Shaping a nanobody to fit an Rrf2 family regulator

A surface that mixes acidic and basic side chains with small polar and nonpolar ones poses a chemical problem: a binder must replace the water around each polar group it covers while also fitting the shape beneath. The helices and loops at this site on a bacterial Rrf2 family transcriptional regulator form such a surface. All structures and binding effects here come from prediction, not from laboratory tests.

The target sequence is: MFSQTTEYALRAMSCLALAPDQLVPTTTLAAMTKVPTNYLAKVLQQLAAANMITGRRGVGGGYRLARPADSITLLEIVNTVGTLQRITTCPLGLPNHGPNLCPLHRSMDNAAAAVIKMFDGVTLKNLIDQPNSLNKPLCDARATQDITVHGTLRVRNGVAVG

The starting nanobody is: QVQLVESGGGVVQPGRSLRLSCAASGSTDNIYRMGWYRQAPGKQRELVASIGLSTDTKNYADSVKGRFTISRDNSKNTMYLQMNSLKPEDTAVYYCYASLRIYNPNGRFRGDLYWGQGTQVTVSS

This is the structural model for those sequences.
Amino acid sequence: MFSQTTEYALRAMSCLALAPDQLVPTTTLAAMTKVPTNYLAKVLQQLAAANMITGRRGVGGGYRLARPADSITLLEIVNTVGTLQRITTCPLGLPNHGPNLCPLHRSMDNAAAAVIKMFDGVTLKNLIDQPNSLNKPLCDARATQDITVHGTLRVRNGVAVG
Amino acid sequence: QVQLVESGGGVVQPGRSLRLSCAASGSTDNIYRMGWYRQAPGKQRELVASIGLSTDTKNYADSVKGRFTISRDNSKNTMYLQMNSLKPEDTAVYYCYASLRIYNPNGRFRGDLYWGQGTQVTVSS
């Protein structure tokens, strides 16, 4: 149903929402999301170009959400890196279809409409606040304990203090 | 670009109602989602309610569910927030926002966020 790029974008945005005011290095985010680092870098570039995230290069750099998590729907993320749209005209272009959808494309459009409505109804804030997120975490939290955010935070549980 | 103008704020007693309006003008065809944030003195700005313009999908903060209703008038590019059973905790500057979907040359969408100037709501006896 969703492309690999779309899934990786959704994973990345969900993990950034857990630390909305902190820059998260790409290597840390790759560990948190289980996305290959080079693929994740491409996905993050698309999200940054779309104003979904903002970042800083170099040592101590990384990404964070560019907008509040409660202003970002899952649908916006999907449509940043992919396309999930209604079907408004029959792709077959047959003369007897006119402006209406045939039964096949009507069924496909009904499915698209349902997914579009579902994803427009869920913000990143809603996602991270769901009761099951504590028991079925969105991200590998072990990566944040084992990987120090560079430059500005001090952590005492087995990582460098600096 | 897009201009957002809030109206309807004021001073009211607890338990009373207000209706905020947000009129959008300019390049409104690209508006994807609209909503309201509020900011009380010394607090962070928080989402109050939002509505998807093509889906009519609504989202509310837990603190306002059942008391506030977001709606819109398609013919006027206007969004409303009906605020019932107001409490002193609802005292804040209320900001209208719009999320825009801007077409880029490679066929992908880009999201931009626009804000209104804010309107003060004060709930006090």

Residues are numbered sequentially along each chain, not by an antibody scheme. All mutations are in the binder, and each candidate is compared with the parent sequence, the best design up to that point.

Is Gly52 to Ala in CDR2, together with Asp112 to Glu in CDR3, expected to increase affinity? Gly52 grazes the target's Asp120, and Asp112 hydrogen bonds to the target's Asn51. No, a large decrease is expected. The candidate finds no reliable placement and is dropped. Each mutation adds just one carbon, which suggests that at least one position has little spare room.

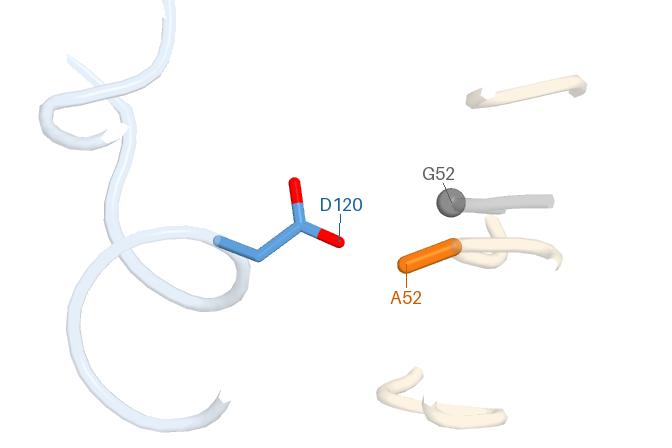
Gly52 to Ala near the target's Asp120, with the old side chain gray, the new one orange and target residues blue. Each close-up shows one of several predicted models, with close polar atoms joined by dashes; the description keeps to bonds found in a majority of the models.

Gly111 in CDR3 makes a backbone-to-backbone hydrogen bond with the target's Ala50. Is the Gly111 to Thr variant worse at binding? No, it is predicted to be better, and becomes the parent sequence. Thr111 keeps that bond, adds one from its backbone to the target's Asn51 and rests against the target's Arg67. The binder's Arg110 also reaches Asn51, though its Arg33 loses a bond to the target's Asp120 backbone. A compact side chain probably adds contact without disturbing the backbone pairing.

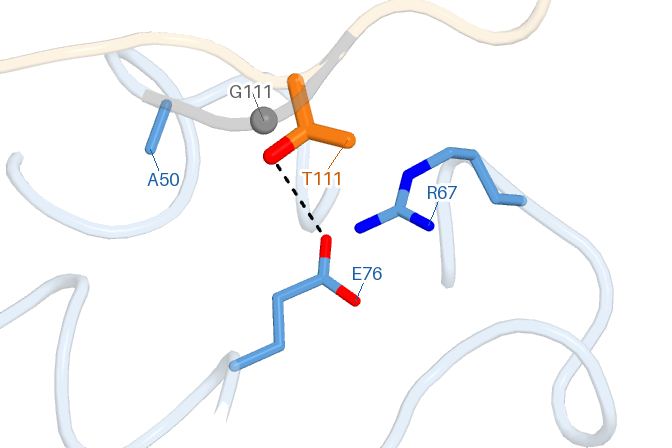
Gly111 to Thr with the target's Ala50, Arg67 and Glu76.

Phe109 in CDR3 lies against the target's Asn79 and Thr80. Does Phe109 to Tyr make a stronger or weaker binder? Neither: it is predicted to be about on par, so Phe stays. The new hydroxyl hydrogen bonds to the target's Thr80 and to the backbone of Glu76, Asn79 and Thr80, while Thr111 slips off the target's Arg67. The new bonds may merely repay the cost of stripping away water.

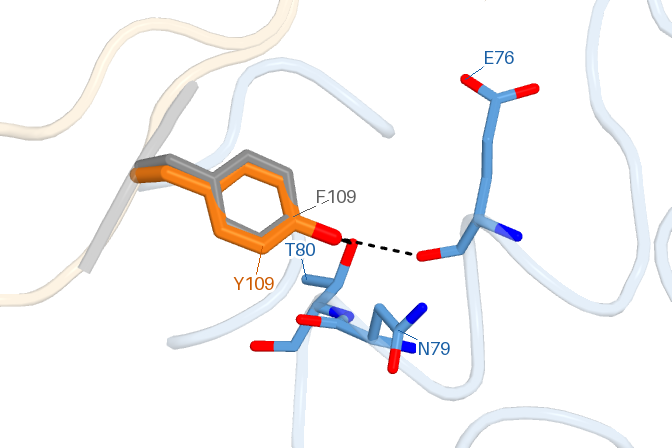
Phe109 to Tyr with the target's Glu76, Asn79 and Thr80.

Does Thr111 to Phe hurt or help, given that Thr111 engages the target's Ala50, Asn51 and Arg67? It hurts predicted binding, and Thr stays. The ring trades those contacts for the target's Met52 and Glu76, and the binder's Tyr32 gives up its hydrogen bond with Glu76 to the binder's Ser99. The bulk seems to pull the loop out of its backbone pairing.

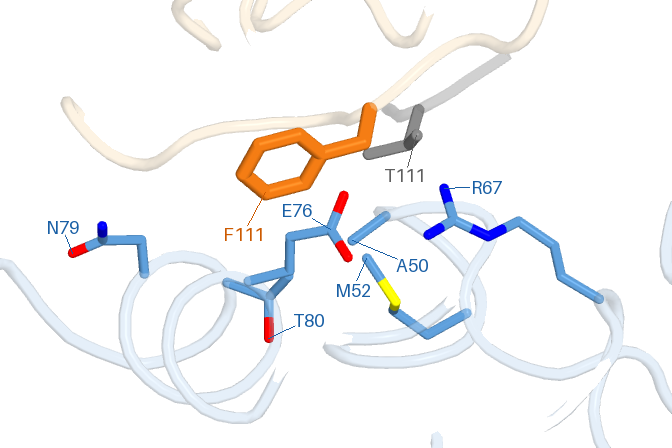
Thr111 to Phe with the target's Ala50, Met52, Arg67 and Glu76.

In CDR2, Thr55 hydrogen bonds to the target's Asp120 and Lys117, and Thr57 leans on Asp120. Should we worry about Thr55 to Tyr with Thr57 to Arg? Yes, binding is predicted to worsen greatly. No convincing complex emerges, and both threonines stay. Arginine might seem a natural partner for aspartate, but either large side chain could crowd this spot.

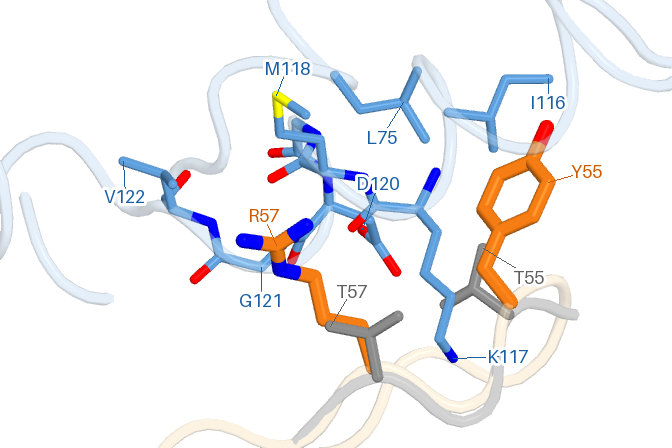
Thr55 to Tyr and Thr57 to Arg, overlaid on the parent's pose, with the target's Lys117, Asp120 and Gly121.

Tyr32 in CDR1 hydrogen bonds to the target's Glu76, much as Thr55 does to the target's Asp120. Is Tyr32 to Phe plus Thr55 to Ile expected to raise affinity? No, a steep drop is expected, with no trustworthy arrangement, and the parent stands. Each mutation removes a hydroxyl from beside a carboxylate, a plausible cost, although their effects cannot be separated.

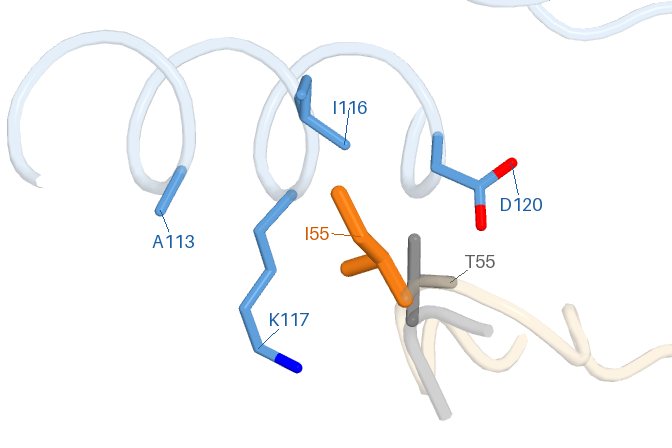
Thr55 to Ile, overlaid on the parent's pose, with the target's Ile116, Lys117 and Asp120.

Is a candidate with Tyr32 to His and Gly52 to Lys worse than the parent, where these positions bond to the target's Glu76 and skim its Asp120, respectively? Yes, it is predicted to be far worse, docks only uncertainly and is discarded. Histidine may be too short to reach Glu76, or lysine may not fit where glycine sat.

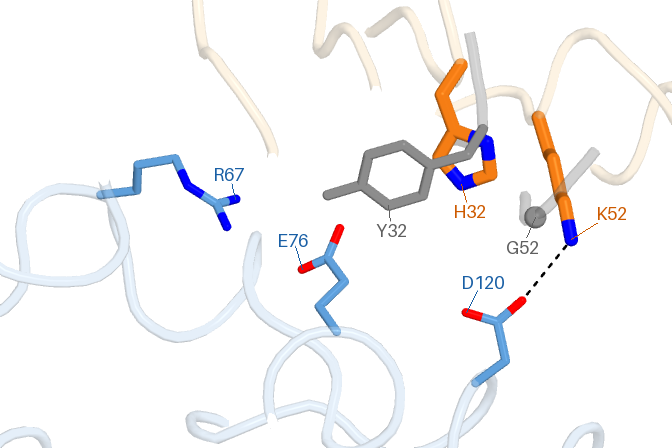
Tyr32 to His and Gly52 to Lys with the target's Arg67, Glu76 and Asp120.

Arg33 in CDR1 forms a salt bridge with the target's Asp120 and lies against its Thr73. Does Arg33 to Tyr bind more strongly or more weakly? Much more weakly in the prediction, with no settled binding position, so Arg stays. This mutation comes alone, so the loss belongs to position 33. A neutral ring presumably cannot replace the charge pairing.

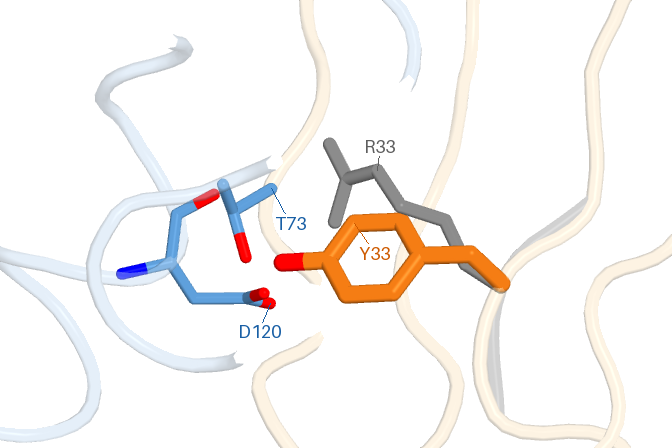
Arg33 to Tyr, overlaid on the parent's pose, with the target's Thr73 and Asp120.

Arg108 in CDR3 only brushes the target's Thr80, while Thr111 holds the target's Ala50, Asn51 and Arg67. Does Arg108 to Tyr with Thr111 to Glu hurt or help? It hurts predicted binding badly, leaves the placement unresolved and is rejected. Glutamate may be repelled by the target's nearby Glu76, but the new tyrosine could also be responsible.

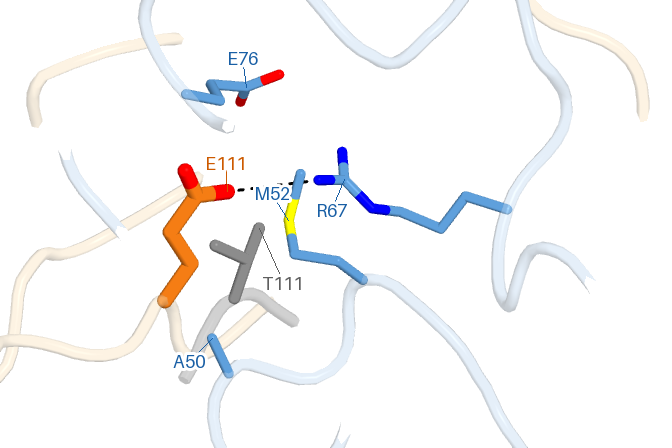
Thr111 to Glu with the target's Ala50, Met52, Arg67 and Glu76.

Arg101 in CDR3 hardly reaches the target's Asn79. Is there cause for concern in Arg101 to Ser, combined with Thr111 to Tyr at the backbone pairing with the target's Ala50? Yes, binding is predicted to worsen, and the parent is kept. Ser101 makes no lasting contact. Tyr111 behaves as Phe did, shifting to the target's Met52 and Glu76 while the binder's Tyr32 loses its bond to Glu76. The resemblance suggests that the ring is the difficulty.

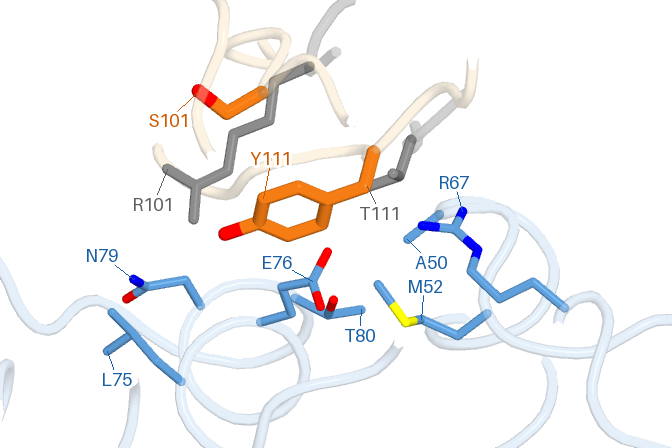
Thr111 to Tyr and Arg101 to Ser with the target's Ala50, Met52, Glu76 and Asn79.

Thr57 rests on the target's Asp120, and Arg108 sits at the fringe by its Thr80. Is Thr57 to Ala with Arg108 to Met expected to increase affinity? Yes, an increase is expected, and both enter the parent sequence. Ala57 touches the target's Lys117 as well as Asp120, while Met108 has no consistent partner. The binder's Arg33 regains its bond to the Asp120 backbone, and its Asn59 bonds to the target's Asn126. A smaller residue may let CDR2 settle closer, though neither mutation can claim the gain alone.

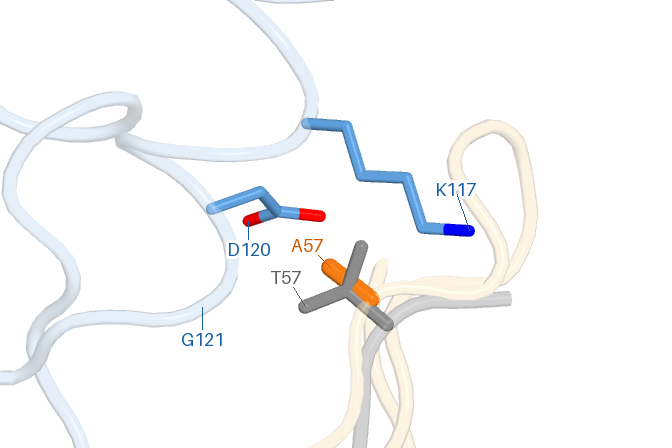
Thr57 to Ala with the target's Lys117, Asp120 and Gly121.

Gly52 borders the target's Asp120, and Phe109 covers its Asn79 and Thr80. Is the variant with Gly52 to Asn and Phe109 to Arg a worse binder? Yes, far worse by prediction, with no dependable fit, so it is set aside. Losing the ring may matter, or position 52 may lack room for a side chain.

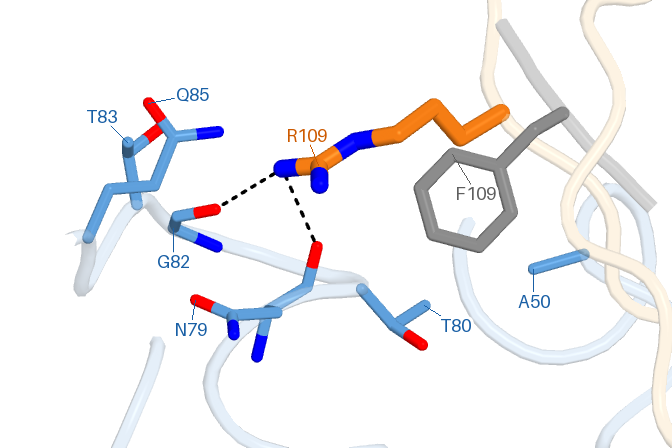
Phe109 to Arg with the target's Ala50, Asn79 and Thr80.

Thr55 hydrogen bonds to the target's Asp120, and Leu113 in CDR3 lies along its Arg67. Is Thr55 to Leu with Leu113 to Thr stronger or weaker? It is predicted to be much weaker and is not kept. Leu55 leaves Asp120 for the target's Ala113, Ile116 and Lys117. Thr113 scarcely meets Arg67, and the binder's Asp112 loses its bond to the target's Asn51. The new nonpolar contacts apparently cannot cover these losses.

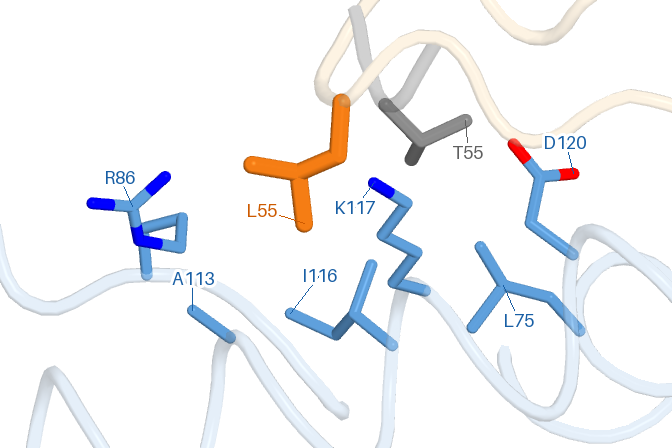
Thr55 to Leu with the target's Ala113, Ile116, Lys117 and Asp120.

Arg33 and Thr55 both bond to the target's Asp120. Does Arg33 to Lys with Thr55 to Ile hurt or help? It hurts predicted binding severely, yielding no credible complex, and the parent remains. Lysine keeps the charge but lacks arginine's broad hydrogen-bonding head, and isoleucine has no hydroxyl. Either could loosen the hold on Asp120.

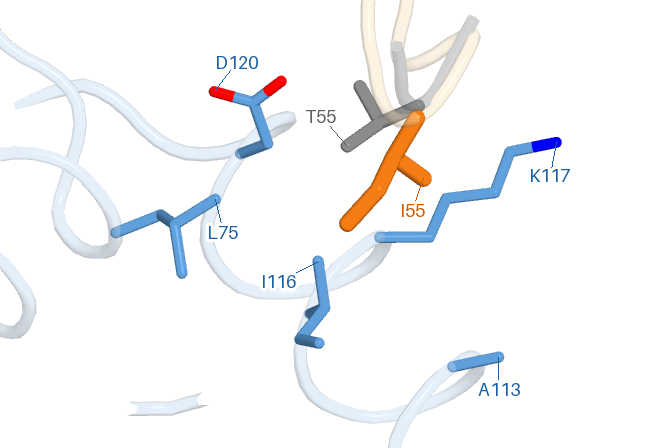
Thr55 to Ile, overlaid on the parent's pose, with the target's Ile116, Lys117 and Asp120.

Lys58 in CDR2 just grazes the target's Gly121, and Leu113 contacts its Arg67. Might Lys58 to Thr with Leu113 to Met wreck binding? No, the pair is predicted to enhance it, and both are adopted. Thr58 stays marginal, while Met113 keeps Arg67 and also reaches the target's Ser71. Methionine's flexible length may suit this spot, but the two mutations are not tested apart.

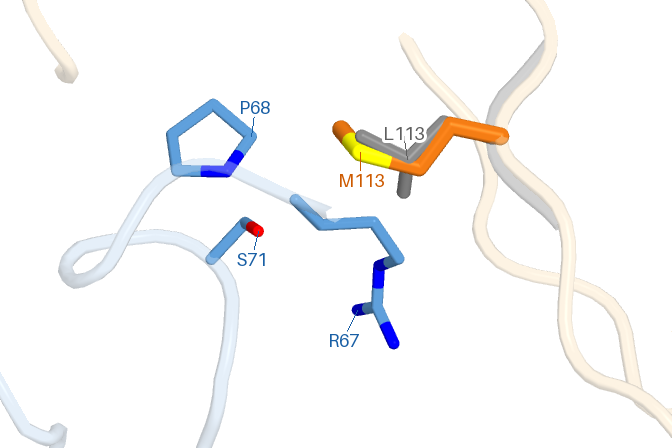
Leu113 to Met with the target's Arg67, Pro68 and Ser71.

This candidate is the best overall, carrying Thr57 to Ala, Lys58 to Thr, Arg108 to Met, Gly111 to Thr and Leu113 to Met. It is predicted to bind far better than the starting nanobody, with a confidently modelled interface.

Its sequence is: QVQLVESGGGVVQPGRSLRLSCAASGSTDNIYRMGWYRQAPGKQRELVASIGLSTDATNYADSVKGRFTISRDNSKNTMYLQMNSLKPEDTAVYYCYASLRIYNPNGMFRTDMYWGQGTQVTVSS

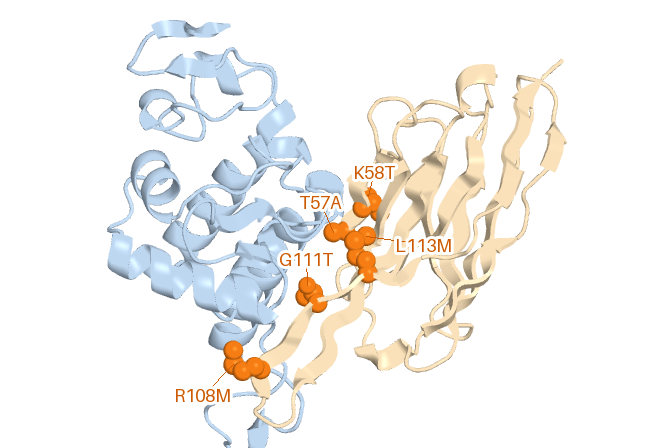
The final complex, with the target pale blue, the binder pale orange and side chains that differ from the start as orange spheres.

The predictions favor a polar grip on the target's acidic residues: the binder's Arg33 and the hydroxyl of its Thr55 on Asp120, and its Tyr32 on Glu76. The binder's Tyr37 and Leu47 at the target's Asp70, and its Asn59 at the target's Asn126, also contribute, though they are never varied. In CDR3, the predictions favor a compact Thr111 pairing with the target's Ala50 and Asn51, either Phe or Tyr at 109 against the target's Thr80, and a long nonpolar residue at 113 along the target's Arg67. Alanine at 57 fits beside the target's Lys117 and Asp120.

The predictions argue against rings at binder positions 33 and 111. Candidates that add a side chain at 52, or put a bulkier residue at 55, also fare poorly, although those mutations always come with another.